Student: The target is a single-stranded DNA-binding protein from Thermomonas, possibly just one domain. The site combines threonine-rich strands with an acidic loop, so how does a nanobody satisfy so many polar groups while still burying some surface?

Target sequence: MKLQIEITATTATTKSGTTKAGKPWQIIEQGGMVTFPNGERRRSSLQLEADAPDLQPGIYEPKDDALYPGDFGSVQISMRAKNWQRVDSKSAGK

Starting nanobody, numbered sequentially like the target: DVQLQASGGGSVQAGGSLRLSCVASQNIPPSVTMGWYRQVPGSQRERVALINDVGTIAAGSVEGRFTISRDNAKNSIYLQMNNLKPEDSAVYYCRAELSTGYWGQGTQVTVSS

Folding the sequences together gives this model.
Amino acid sequence: MKLQIEITATTATTKSGTTKAGKPWQIIEQGGMVTFPNGERRRSSLQLEADAPDLQPGIYEPKDDALYPGDFGSVQISMRAKNWQRVDSKSAGK
Amino acid sequence: DVQLQASGGGSVQAGGSLRLSCVASQNIPPSVTMGWYRQVPGSQRERVALINDVGTIAAGSVEGRFTISRDNAKNSIYLQMNNLKPEDSAVYYCRAELSTGYWGQGTQVTVSS
């Protein structure tokens, strides 16, 4: 079983706002649908670096460097596009 | 339908400056992100700089050299490009982040060493 995100948006968009302290924030994201091993699907996105090109629509899986330790021994997964790699839907790579 | 017209490209020597303009055919709210992208043949378009009502984002490769600005009264955004390098040569496109993602016509920038 594999954690996968299907990037369905053809272009990235910005998401922005201000914190309660009034500090502006902006992120670049590209939307899709994540599928969990239990079959549940959720809207999700991958966050892009400012220098990164938009992602090709398709199926992505996390790379090994997407995993990192969190508080109290938890395991966390990065949703940054640089930590994910494209795979074809039902056929591996190209 | 929103049309975008980019202009101001040209040929310059390395170290030179250019100012690109992009005019929208109608008013675009300040909260809508607009920006500049560039593309070299055979490569994907890359982001150069973005602007909206909370601020700007610039690609690391152009930070400190390129400045995006916006004049809402003229329905326009600009890209001031200073200290140009041969690596900056590309077709530059402007974009408005509306529901369909509008692109402008490109303008060629050529930087010779």

Tutor: All structures and outcomes here are computed predictions, with no experimental confirmation. Initially, the binder's CDR3 meets target residues T11 to T14, and its CDR2 lies over target Q26 and I28. Binder framework residue R47 forms a salt bridge with target D54 and hydrogen-bonds to the target backbone at E49, A50 and A52.

Student: Take the binder replacements L50Y+R95N. L50 in CDR2 rests against target I28, and R95 in CDR3 hydrogen-bonds to target T11 and the A12 backbone.

Tutor: The pair is predicted to be harmful, so the start remains the current lead. The pose becomes uncertain. Asparagine may be too short for arginine's bonds, or tyrosine too bulky.

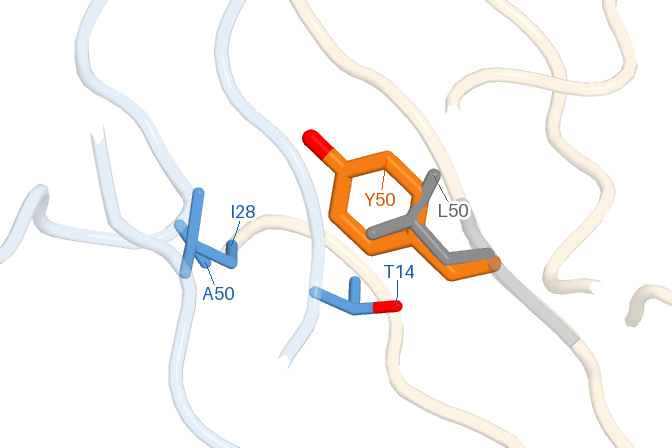
L50Y is overlaid on the earlier pose near target T14, I28 and A50, with the old side chain gray, the new one orange and target residues blue. These views use one predicted model apiece and draw its polar contacts as dashes; only those that persist from model to model count as bonds in the text.

Student: What about R95Y+E97L? Binder E97, also in CDR3, touches target T13 and hydrogen-bonds to T14 and its backbone.

Tutor: This design scores below the lead and cannot be placed reliably. Leucine's side chain cannot hydrogen-bond, which may matter on this polar strand, though R95 is gone too.

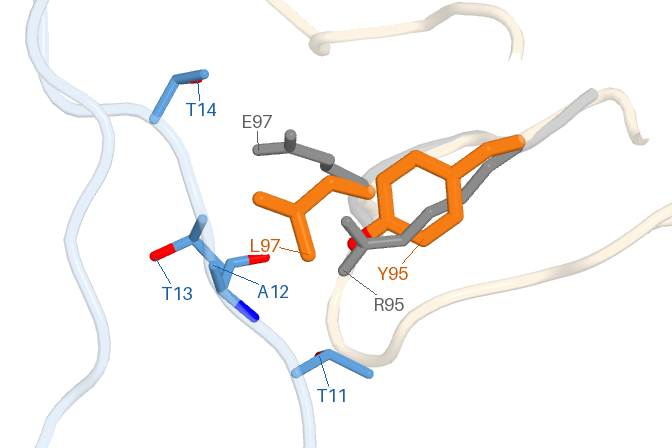
R95Y+E97L is overlaid on the earlier pose beside target T11 to T14.

Student: And D53S+A59H in CDR2? Binder D53 has no steady contact, while A59 touches target D51.

Tutor: That is a predicted gain and becomes the current lead. S53 still has no steady partner, and H59 meets target D51. Histidine may suit that carboxylate better, or removing an aspartate may help near an acidic site.

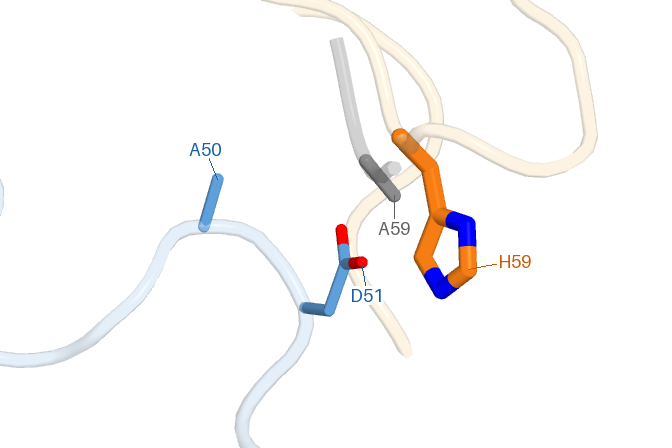
A59H is shown with target A50 and D51.

Student: How does N52L+R95S fare? Binder N52 in CDR2 hydrogen-bonds to target Q26, and R95 holds T11 and A12.

Tutor: It is predicted to impair binding severely, and no dependable pose emerges. Stripping polar anchors from both loops at once is a plausible cause.

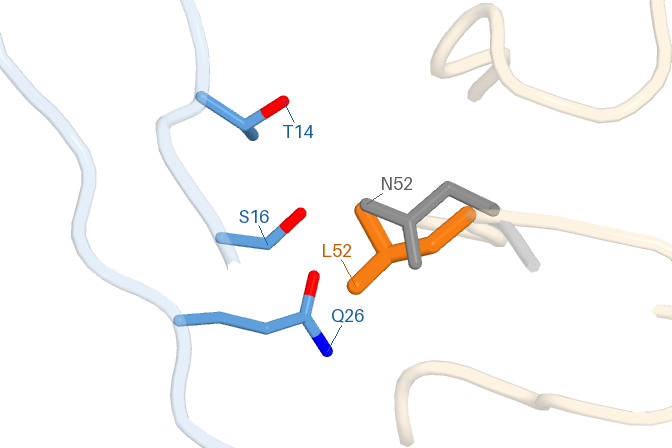
N52L is overlaid on the earlier pose near target T14, S16 and Q26.

Student: Consider A58Y+G101V, in CDR2 and CDR3 respectively. Neither old residue contacts the target steadily.

Tutor: A large predicted gain makes this the current lead. Y58 only grazes target A50 and D51, V101 rests against target T11, and binder framework Y37 now touches and hydrogen-bonds to target D54. Filling out the edges may seat the binder better, though neither replacement can take sole credit.

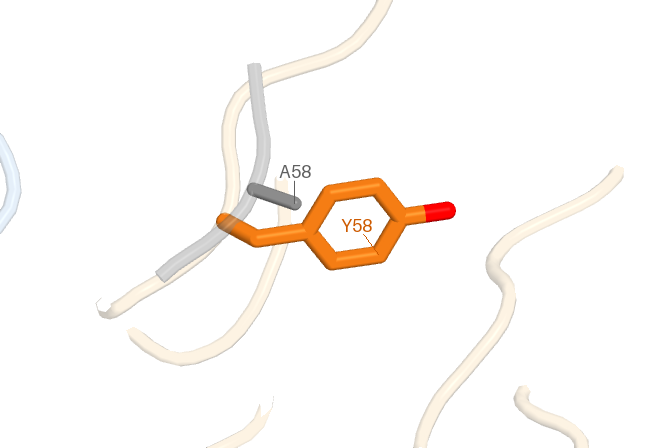
A58Y is shown with no target residue close enough to draw.

Student: What of T33Y+G55Y? Binder T33 in CDR1 touches and hydrogen-bonds to target T14, and G55 in CDR2 skims Q26.

Tutor: They are predicted to be very harmful. Y33 hydrogen-bonds to target S16, and Y55 to the G17 backbone. However, the bond to T14 from position 33 disappears, as do binder N52's bond to Q26 and L50's contact with I28. The rings probably push CDR2 out of place.

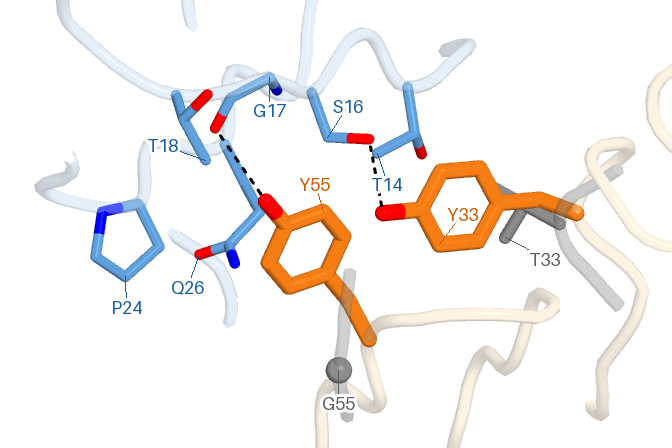
T33Y+G55Y is shown with target T14, S16, G17, P24 and Q26.

Student: And V54R+H59A? Binder V54 in CDR2 lies against target Q26, and H59 against D51.

Tutor: The design scores far below the lead. R54 hydrogen-bonds to target T18 instead, and A59 hardly reaches D51. The new bond apparently cannot repay the lost packing.

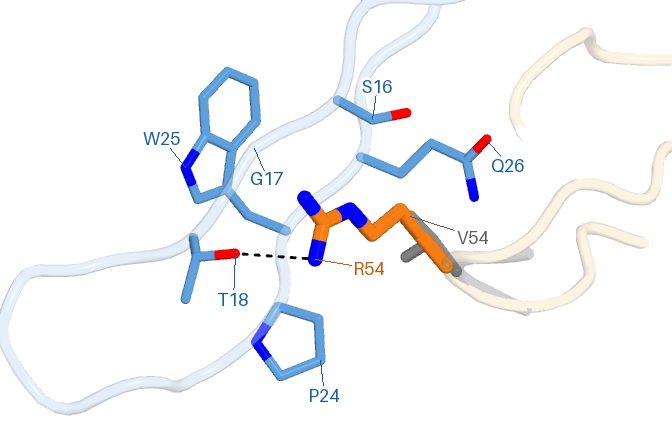
V54R is shown with target T18, P24, Q26 and their neighbours.

Student: Suppose Y58L+H59Y, where the old residues brush target A50 and D51 and rest on D51, respectively?

Tutor: That brings a large predicted loss. L58 has no steady contact, while Y59 still meets D51. Binder R47 loses target I28 and its backbone bonds to E49 and A50, suggesting that the binder shifts at the expense of its framework anchor.

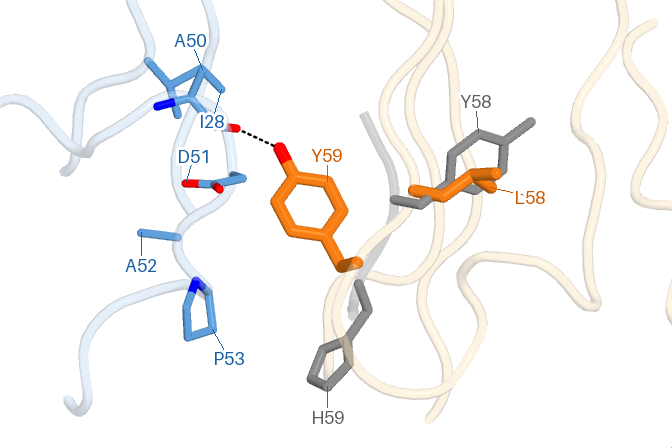
Y58L+H59Y is shown near target A50, D51 and A52, with the old binder overlaid on the new pose.

Student: How about I57F+E97D? Binder I57 in CDR2 covers target Q26 and I28, and E97 bonds to T14.

Tutor: These are predicted to impair binding greatly, leaving the pose unresolved. Aspartate keeps the charge but may fall short of T14, and phenylalanine may crowd the strand.

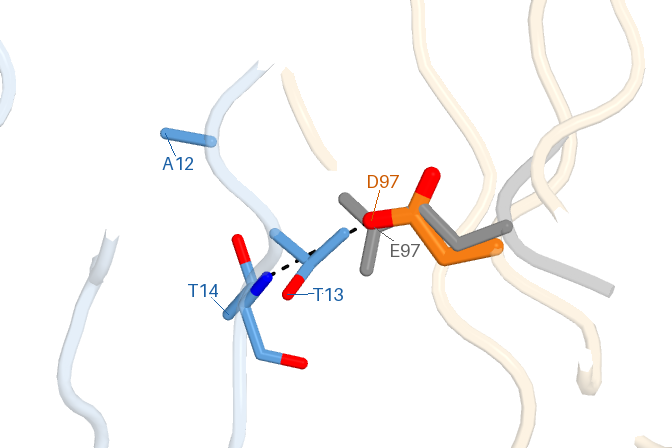
E97D is shown with target A12, T13 and T14.

Student: What does N52G+Y58K do, given N52's bond to target Q26 and Y58's light touch on A50 and D51?

Tutor: It scores below the lead. G52 scarcely meets Q26, and K58 only skims the acidic loop, with no salt bridge. Binder framework Q44 switches backbone partners, while R47 loses target E49 and L50 loses I28, so the binder seems to slip.

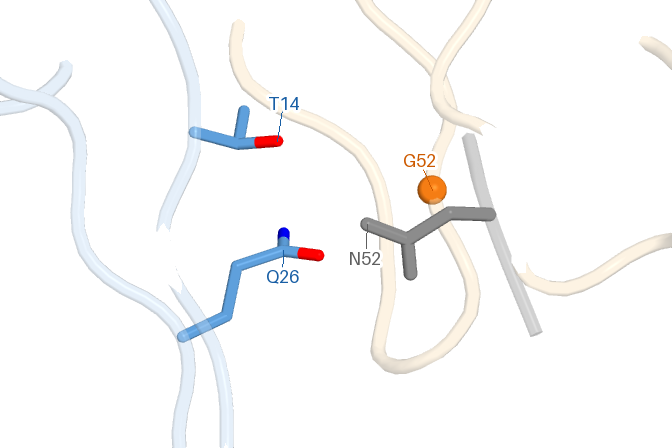
N52G is shown with target T14 and Q26.

Student: And I57H+H59S, replacing the residues on target Q26 and I28 and on D51?

Tutor: The combination is predicted to be strongly harmful. H57 keeps I28 and bonds to the target A50 backbone but leaves Q26, while S59 has no steady contact. Uncovering Q26 and D51 likely outweighs the added bond.

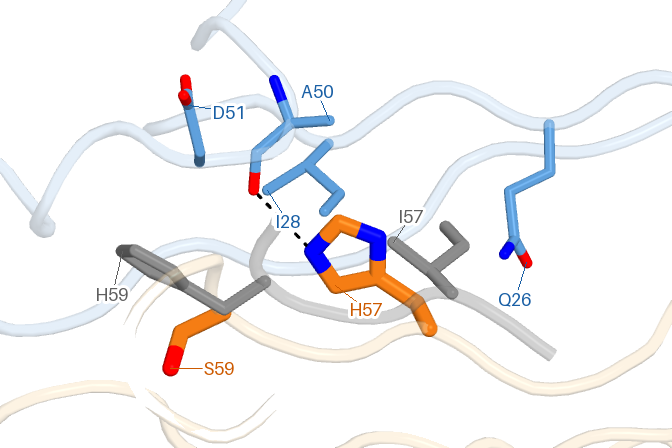
I57H+H59S is shown with target Q26, I28, A50 and D51.

Student: Take N52T+T56P. Binder N52 bonds to target Q26, which T56, also in CDR2, only brushes.

Tutor: This is predicted to improve binding and becomes the current lead. T52 keeps the bond and nestles against target T14 and Q26, while P56's backbone also bonds to Q26. Binder S53 gains a bond to target S16, and V54 reaches G17 and P24. Threonine's branching and proline's rigidity may together shape the loop to fit.

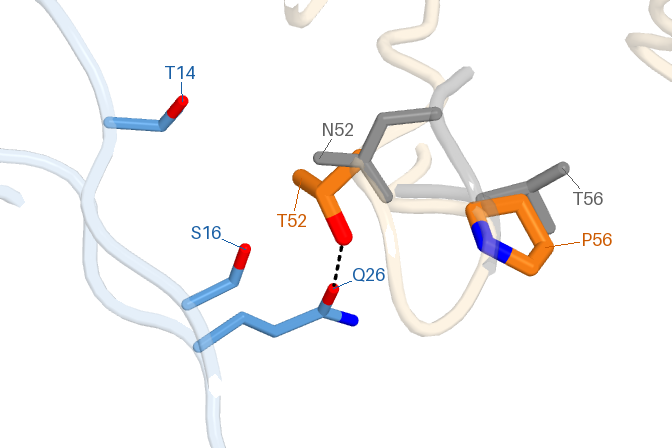
N52T+T56P is shown with target T14, S16 and Q26.

Student: What about V54I+I57T? Binder V54 touches target G17, P24 and Q26, while I57 covers Q26 and I28.

Tutor: The result is a large predicted loss. I54 adds target W25 and T57 hydrogen-bonds to Q26, but position 57 leaves I28, and P56's backbone bond disappears. Losing nonpolar cover on I28 may be the cost.

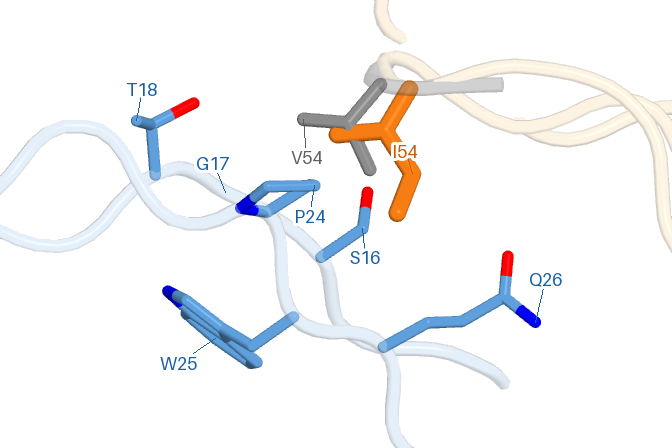
V54I is shown with target G17, P24, W25 and Q26.

Student: And S53K+I57P, with binder S53 bonded to target S16 and I57 on Q26 and I28?

Tutor: It scores far below the lead. Neither new residue keeps a steady contact, and binder L50 loses target I28 while R47 loses E49. Proline may distort CDR2 here, and lysine may be too long to replace serine.

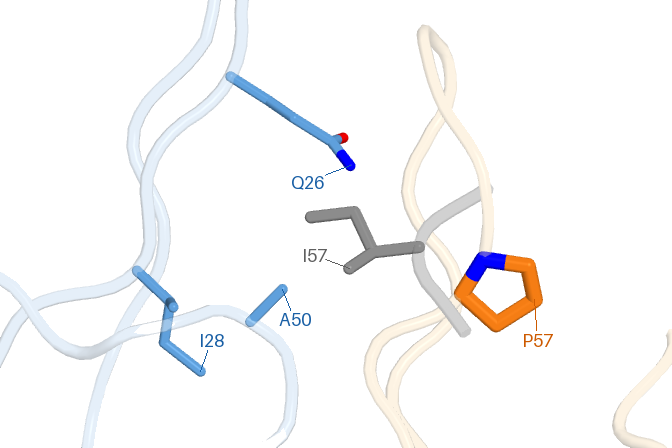
I57P is shown with target Q26, I28 and A50.

Student: How does G55P+P56I compare? Binder G55 grazes target Q26, and P56 bonds to it through the backbone.

Tutor: It is predicted to be very harmful. P55 makes no steady contact, I56 touches Q26 without that bond, and binder T52 loses both T14 and Q26. Moving the proline probably bends the turn unfavorably.

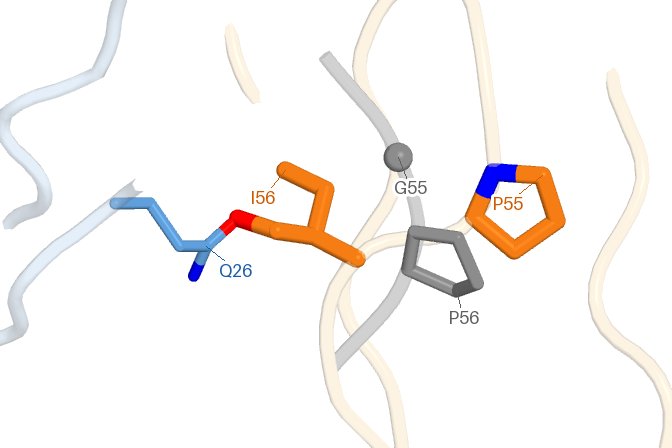
G55P+P56I is shown with target Q26.

Student: What about H59Y+R95W, with H59 on target D51 and R95 bonded to T11 and A12?

Tutor: That is another large predicted loss, with no trustworthy placement. Tryptophan lacks arginine's charge and flexible reach, but H59Y also appears in an earlier losing design, so either could be responsible.

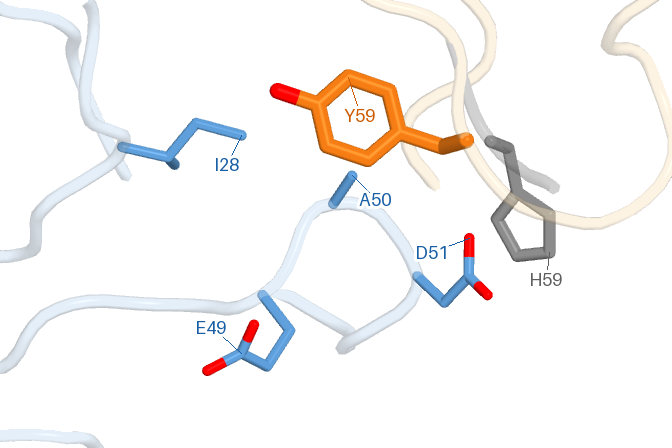
H59Y is overlaid on the earlier pose near target I28, E49, A50 and D51.

Student: Which design is best overall?

Tutor: The one carrying N52T+D53S+T56P+A58Y+A59H+G101V. It scores far above the start, and its interface is predicted with confidence.

Final sequence: DVQLQASGGGSVQAGGSLRLSCVASQNIPPSVTMGWYRQVPGSQRERVALITSVGPIYHGSVEGRFTISRDNAKNSIYLQMNNLKPEDSAVYYCRAELSTVYWGQGTQVTVSS

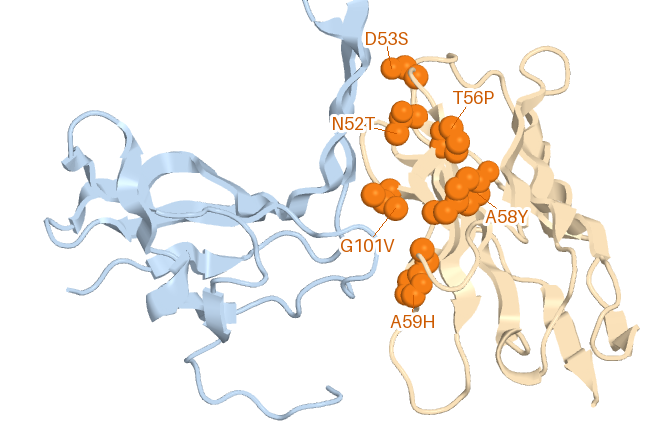
The final complex shows the target pale blue, the binder pale orange and the changed side chains as orange spheres.

Student: So what does this target want?

Tutor: The predictions favor hydrogen-bonding side chains along target T11 to T14, namely binder T33, R95 and E97, with nonpolar V101 alongside. Around target S16, Q26 and I28 they favor a compact CDR2: small hydroxyl-bearing T52 and S53, a G55 and P56 turn, and aliphatic L50, V54 and I57. At the acidic loop they favor binder R47 and Y37 facing target D54, and H59 against D51 with Y58 beside it.

They argue against putting bulky rings at binder positions 33 and 55, moving the proline, or trading existing packing for a new hydrogen bond. Every design replacing R95 or E97 loses a reliable pose, and every one replacing I57 scores far lower. Because all replacements come in pairs, each individual preference remains an inference.